User: The target is a STAS domain-containing protein from Pseudonocardia.

Target sequence: MEEARPVHPPEPVTSSAREYSRDGLAEMLAVRPAPGLALLMLFGEIDLTGSADVGAWVEGQEADRVVLDLSDVGFVAARAARRLAEAQQTLRRRGSVVRVVVSGNPVLSRVLRLVGSFDLYDSVAAACR

Starting nanobody, numbered sequentially along the chain: QVQLVESGGGSAQPGGSLRLSCAVSGSLSDILFMGWFRQAPGKQRELVARITSLIDGPNYADSVKGRFTISRDNGWNTVYLQSNSLKPEDSAVYYCNVEKINRARRRAEEYWGQGTQVTVSS

Predicted starting complex, target first:
Amino acid sequence: MEEARPVHPPEPVTSSAREYSRDGLAEMLAVRPAPGLALLMLFGEIDLTGSADVGAWVEGQEADRVVLDLSDVGFVAARAARRLAEAQQTLRRRGSVVRVVVSGNPVLSRVLRLVGSFDLYDSVAAACR
Amino acid sequence: QVQLVESGGGSAQPGGSLRLSCAVSGSLSDILFMGWFRQAPGKQRELVARITSLIDGPNYADSVKGRFTISRDNGWNTVYLQSNSLKPEDSAVYYCNVEKINRARRRAEEYWGQGTQVTVSS
């Protein structure tokens, strides 16, 4: 077997365990820190135009534990929050544990509590344990 | 930017031990993973061991469980791989790896060291 000698490590790359998407003003990143754990990170704003696609993306994730990280989300429209609640229920029906991170954003926390039964956490680390 | 420098590679006899170190410098916020991969000639790079602040306990490849131990210092400035009971099949170039979230750029970023050779005599 011929030896391959690396000249340098590969460039930064998204592994098969990472998924990057953009829909309207929202950006979405899935990473898999451990077997059975999906960390779904959302960025920006989740308005009416993006709510269906964000929800579909979330509910399409397969993992024993799904952590939805909203730490970098500035705004979530009420319809988008309802769509996330639907995605959560779909994941729960498939047997997933779903946890949601809202770091120091009382307005977002209030919207989520009004819309659904989200399991809210202050940090990603707490939600992943 | 994160910079990674491996050390501690070299030659060992079967059954011997080596301790690999990876010095990590630069922006260390939002670390997802630190770990070690290896690549033997003609093979794809494979995970050896990985730790994260997000879950309990390290994750190991089946081929090294019980023989290798990954650890880190409290500041995430150094990651270690204690490699015991070495076998000829452990011979490879070992790479340190860091994955982190760059929240400003809204991306996962992956950094690699230059690699350090481990050779176990047959």

Model: All structures and binding effects here are predicted by computation, not measured.

User: What does D56G+E109S do to the nanobody?

Model: D56 in CDR2 and E109 in CDR3 have no assignable contacts, because the starting design cannot be placed reliably on the target. Computed binding goes down. The mutant's placement is also uncertain, so contacts offer no explanation, and the starting design remains the parent sequence.

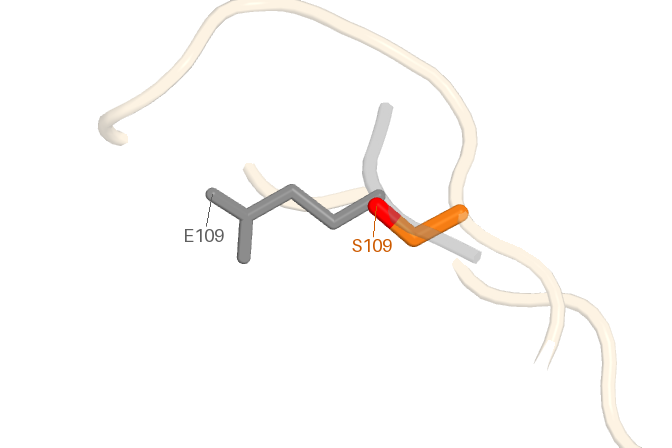
E109S, with the old side chain gray and the new one orange; target residues, blue in close-ups, are too distant to appear. These views use one predicted model apiece and draw its polar contacts as dashes; the text goes by what most predictions agree on, which may be fewer bonds.

User: What about R103E in CDR3?

Model: R103 has no dependable partner in the parent sequence. Reversing its charge is expected to reduce affinity. The binding geometry stays unresolved, and so does the cause.

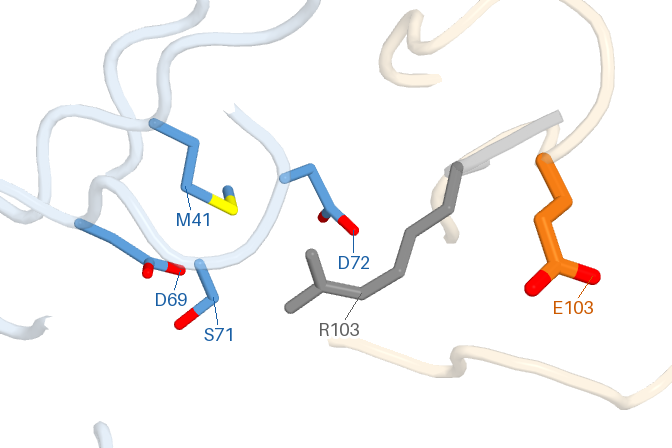
R103E beside target M41, D69, S71 and D72.

User: And I55F+I101D?

Model: Neither I55 in CDR2 nor I101 in CDR3 has established contacts. This mutant is expected to be a weaker binder. It has no trustworthy placement either, and the effects of the two replacements cannot be separated.

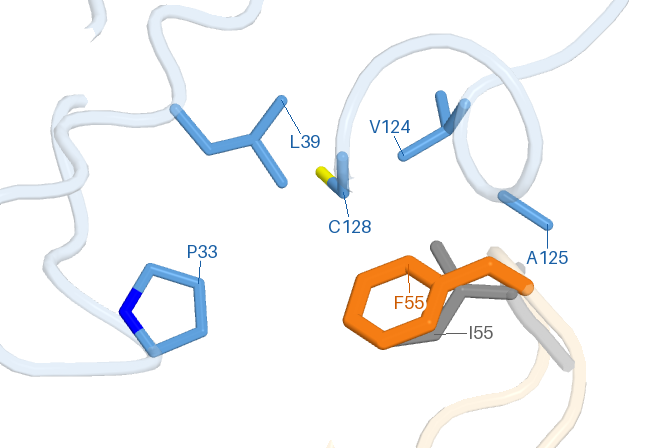
I55F near target P33, L39, V124, A125 and C128, with the old binder overlaid on the new pose.

User: How does T52N fare?

Model: T52, in CDR2, likewise has no identifiable partner. The replacement is expected to enhance affinity greatly. The nanobody now takes a defined position, with N52 hydrogen-bonding to the backbone of target P33. Asparagine's amide reaches farther than threonine's hydroxyl, which may let it anchor the loop. This mutant becomes the parent sequence.

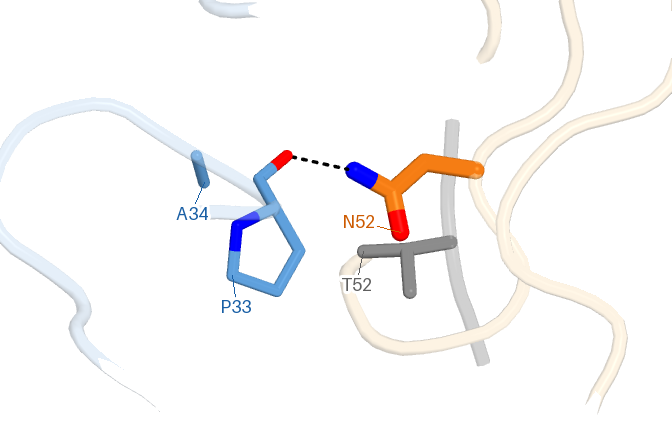
T52N beside target P33 and A34.

User: What happens with R103K?

Model: Binder R103 now rests against target F43 and forms salt bridges with target D69 and D72. With lysine, computed binding goes down. K103 keeps the F43 and D72 contacts but loses D69. The charge is the same, so arginine's broad guanidinium group probably spans the aspartates better than a compact amine can.

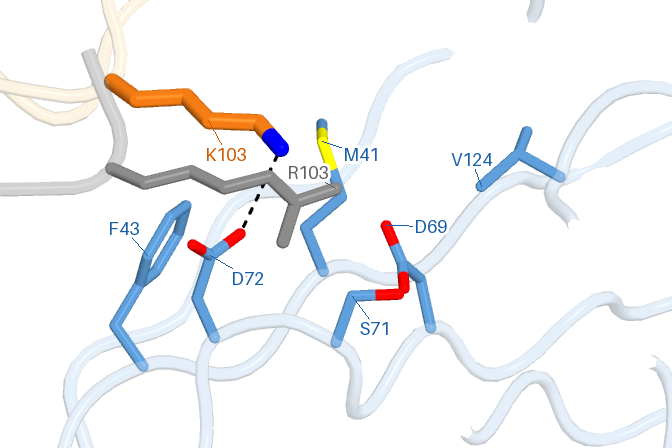
R103K among target M41, F43, D69 and D72.

User: What does S53A+I55L do?

Model: In CDR2, S53 has no consistent contact, while I55 lies against target A34. The pair is expected to enhance affinity and joins the parent sequence. A53 also lacks a consistent partner, and L55 meets C128 in a target helix. Leucine's different branching may suit that surface, though this mutant alone cannot apportion the gain.

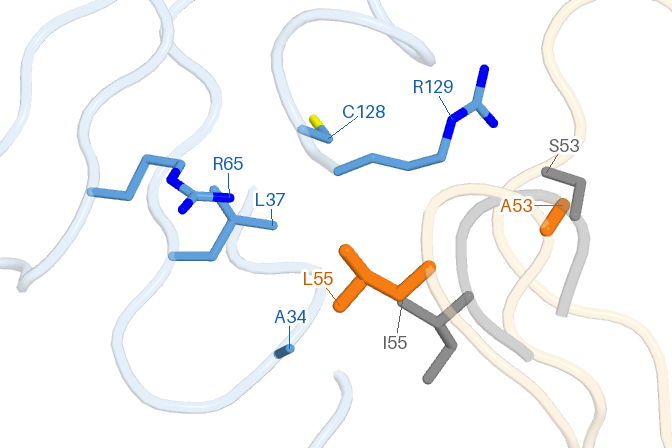
S53A+I55L near target A34, L37, C128 and R129.

User: And A108V in CDR3?

Model: A108 only grazes target L29. Computed binding is essentially unchanged, so the parent sequence keeps alanine. V108 reaches V31 on a target strand, and the nanobody shifts. That rearrangement may offset any benefit of the added hydrophobic contact.

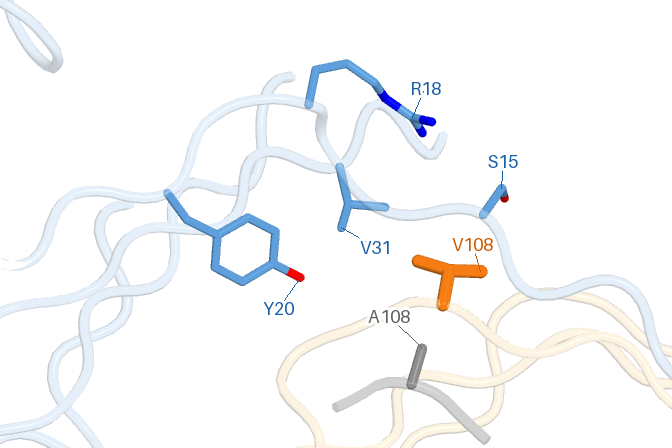
A108V with target S15, R18, Y20 and V31.

User: What about N52W+E109T?

Model: Binder N52 hydrogen-bonds to the target's P33 backbone, and E109 has no regular partner. The mutant is expected to be a much weaker binder. W52 presses against target P33, L37 and C128, but the hydrogen bond is gone and the nanobody moves. Binder L54 loses target P33, and binder R103 loses target M41. The bulky indole plausibly displaces the loops, although E109T may contribute.

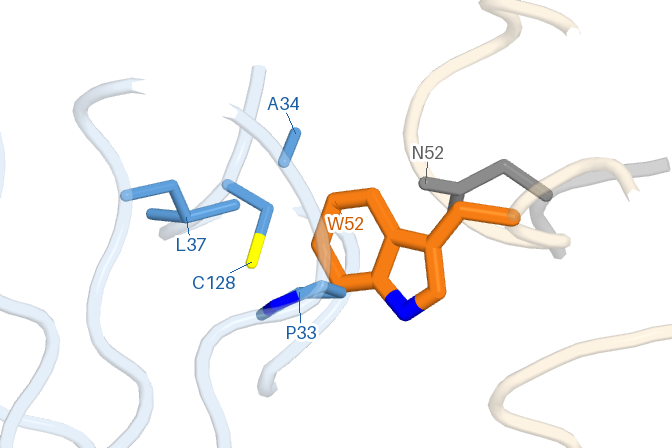
N52W beside target P33, A34, L37 and C128.

User: How does N52Y+L54F compare with the parent sequence?

Model: N52 makes its backbone hydrogen bond, and its CDR2 neighbor L54 nestles among target P33, V124 and C128. These replacements are expected to reduce affinity. Y52 lies against target A34 and P35, and F54 against target P33, A125 and C128. In the shifted complex, binder L32, L55 and I101 gain target P33, A34 and V31, respectively, while L55 leaves C128. The new packing apparently cannot make up for the lost hydrogen bond and leucine contacts.

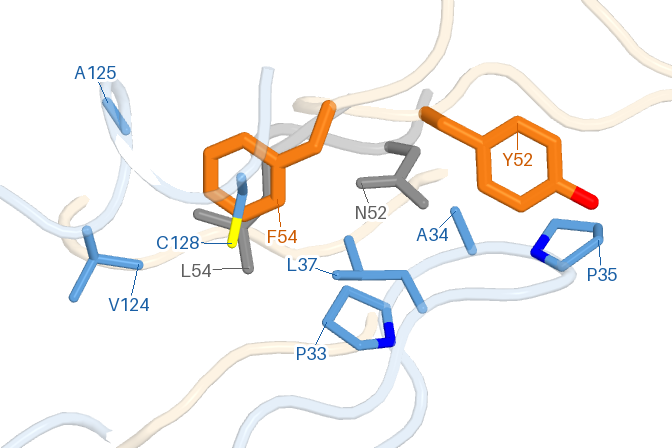
N52Y+L54F near target P33, A34, P35, A125 and C128.

User: What happens with R50Y+R103Y?

Model: R50 in CDR2 has no persistent contact, whereas R103 touches target M41 and pairs with target D69 and D72. Computed binding goes down sharply, and the nanobody can no longer be placed reliably. Neutral tyrosine cannot form those salt bridges, a likely cause, though an effect of R50Y cannot be excluded.

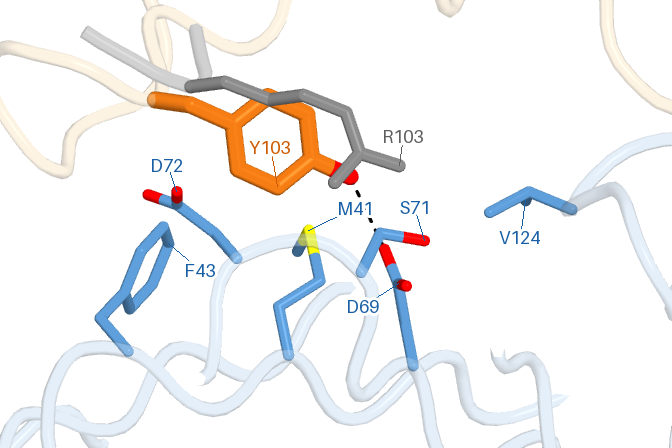
R103Y with target M41, F43, D69 and D72.

User: And N52V+R106Y?

Model: N52 holds the target's P33 backbone, while R106 in CDR3 forms a salt bridge with target E27 and leans on target F43. A much weaker binder is expected. V52 merely brushes P33, and Y106 contacts target Y20, E27 and F43 without a charge pair. As the nanobody repositions, its F37 meets target P9, and its R103 trades target M41 for F43. Each replacement removes a polar interaction, so either or both could be responsible.

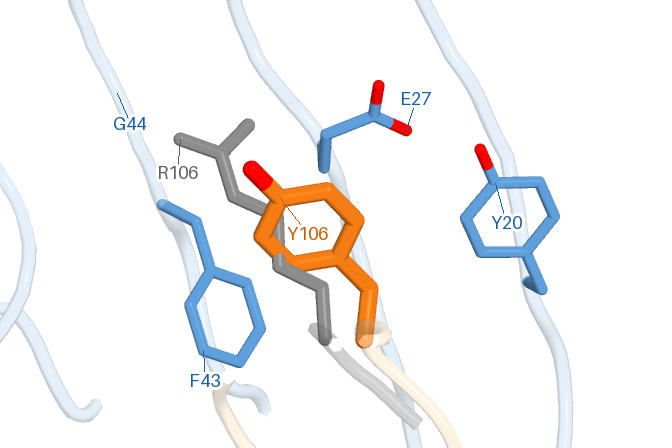
R106Y beside target Y20, E27 and F43.

User: What does R107E do?

Model: R107, in CDR3, makes only glancing contact with target L29. Glutamate here is expected to reduce affinity. E107 forms a salt bridge with target R18, and binder D56 gains one with target R129 as the complex shifts. These contacts do not explain the decline, and they show that new charge pairs need not improve predicted binding.

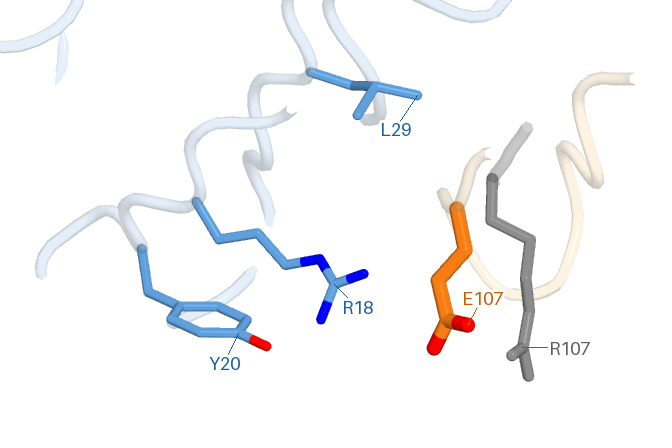
R107E near target R18, Y20 and L29.

User: How about R50L+N52S?

Model: R50 has no lasting partner, and N52 bonds to the target's P33 backbone. Computed binding goes down substantially. Neither new residue engages the target consistently, and the nanobody moves, separating its L54 from target V124 and its L55 from target C128. Serine may be too short to keep the hydrogen bond, although R50L could also disturb the loop.

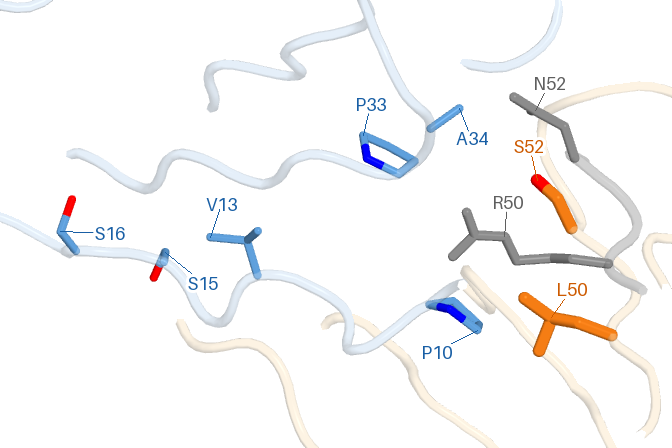
R50L+N52S with target P10, V13, P33 and A34.

User: What about G57E+A108V?

Model: G57 in CDR2 has no stable contact, and A108 skims target L29. This mutant is expected to be a stronger binder and becomes the parent sequence. V108 sits against target V31, while E57 finds no regular partner. Since A108V alone makes little difference, the gain seems to need G57E, by itself or together with valine. The contacts do not reveal why.

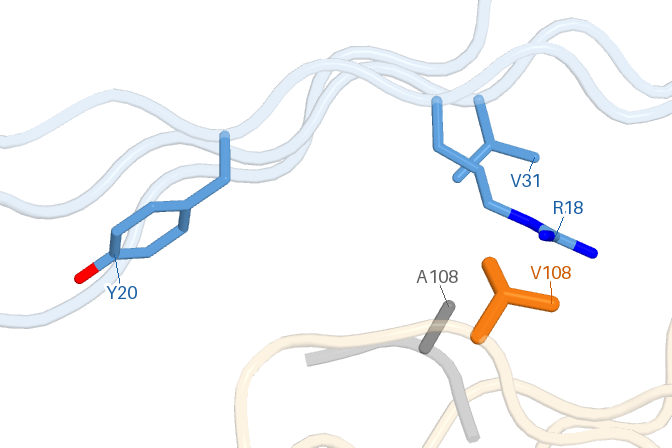
A108V beside target R18, Y20 and V31.

User: What happens with L55I+R106S?

Model: Binder L55 now rests on target C128 and R129. Binder R106 lies along target E27 and F43, forming a salt bridge with E27. The pair is expected to reduce affinity greatly. I55 only grazes target A34 and C128. S106 still touches E27 and F43, but a hydrogen bond replaces the salt bridge. Binder L54 loses target V124, while binder R103 adds packing against target D72. Looser CDR2 packing and the missing charge may both matter.

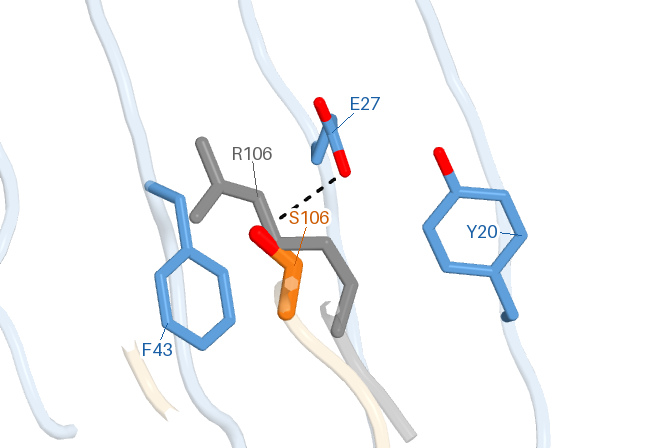
R106S with target Y20, E27 and F43.

User: And L55I alone?

Model: L55 again starts against target C128 and R129. Computed binding goes down. I55 keeps C128 but loses R129, and the nanobody shifts, suggesting that branching next to the backbone fits less well here. This supports a role for leucine in the S53A+I55L gain, and implies that R106S adds to the larger decline of L55I+R106S.

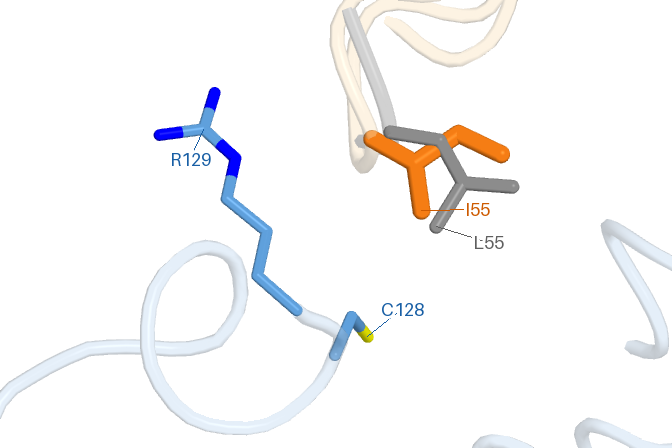
L55I beside target C128 and R129, with the old binder overlaid on the new pose.

User: Which design is best overall, and what does this target want from a binder?

Model: The best carries T52N+S53A+I55L+G57E+A108V. It has a confidently modelled interface and is expected to be a much stronger binder than the starting nanobody.

Final sequence: QVQLVESGGGSAQPGGSLRLSCAVSGSLSDILFMGWFRQAPGKQRELVARINALLDEPNYADSVKGRFTISRDNGWNTVYLQSNSLKPEDSAVYYCNVEKINRARRRVEEYWGQGTQVTVSS

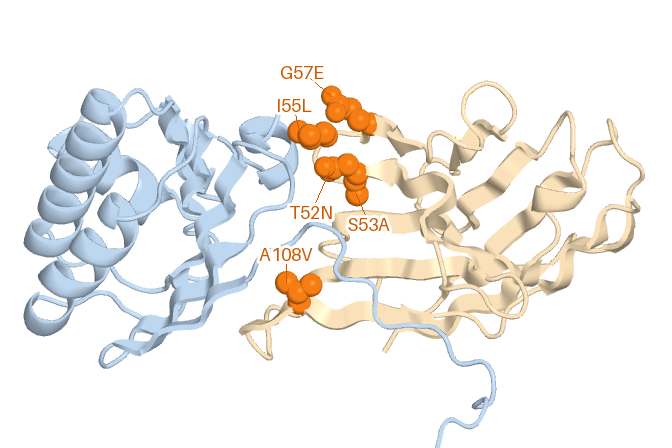
The whole final complex, with the target pale blue, the binder pale orange and side chains that differ from the start as orange spheres.

The predictions favor polar anchors surrounded by moderately sized hydrophobic side chains. In CDR2, that means asparagine at 52 for the target's P33 backbone, with leucines at 54 and 55 covering target P33, V124, C128 and R129. The backbones of binder A53 and L54 also hydrogen-bond to R129. In CDR3, they favor arginine at 103 for target D69 and D72, and probably at 106 for target E27 and F43. Valine at 108, against target V31, is favored when paired with glutamate at 57.

Binder L32, F33 and I101 add packing against target V31, P33 and M41, respectively. Framework R45, Y95 and W112 gather around target P9, though no mutant probes them.

The predictions argue against lysine at binder position 103, isoleucine at 55 and glutamate at 107. Every combination that replaces N52 or R106 also lowers computed binding, even when an aromatic ring adds contacts, so avoid trading these polar anchors for bulk.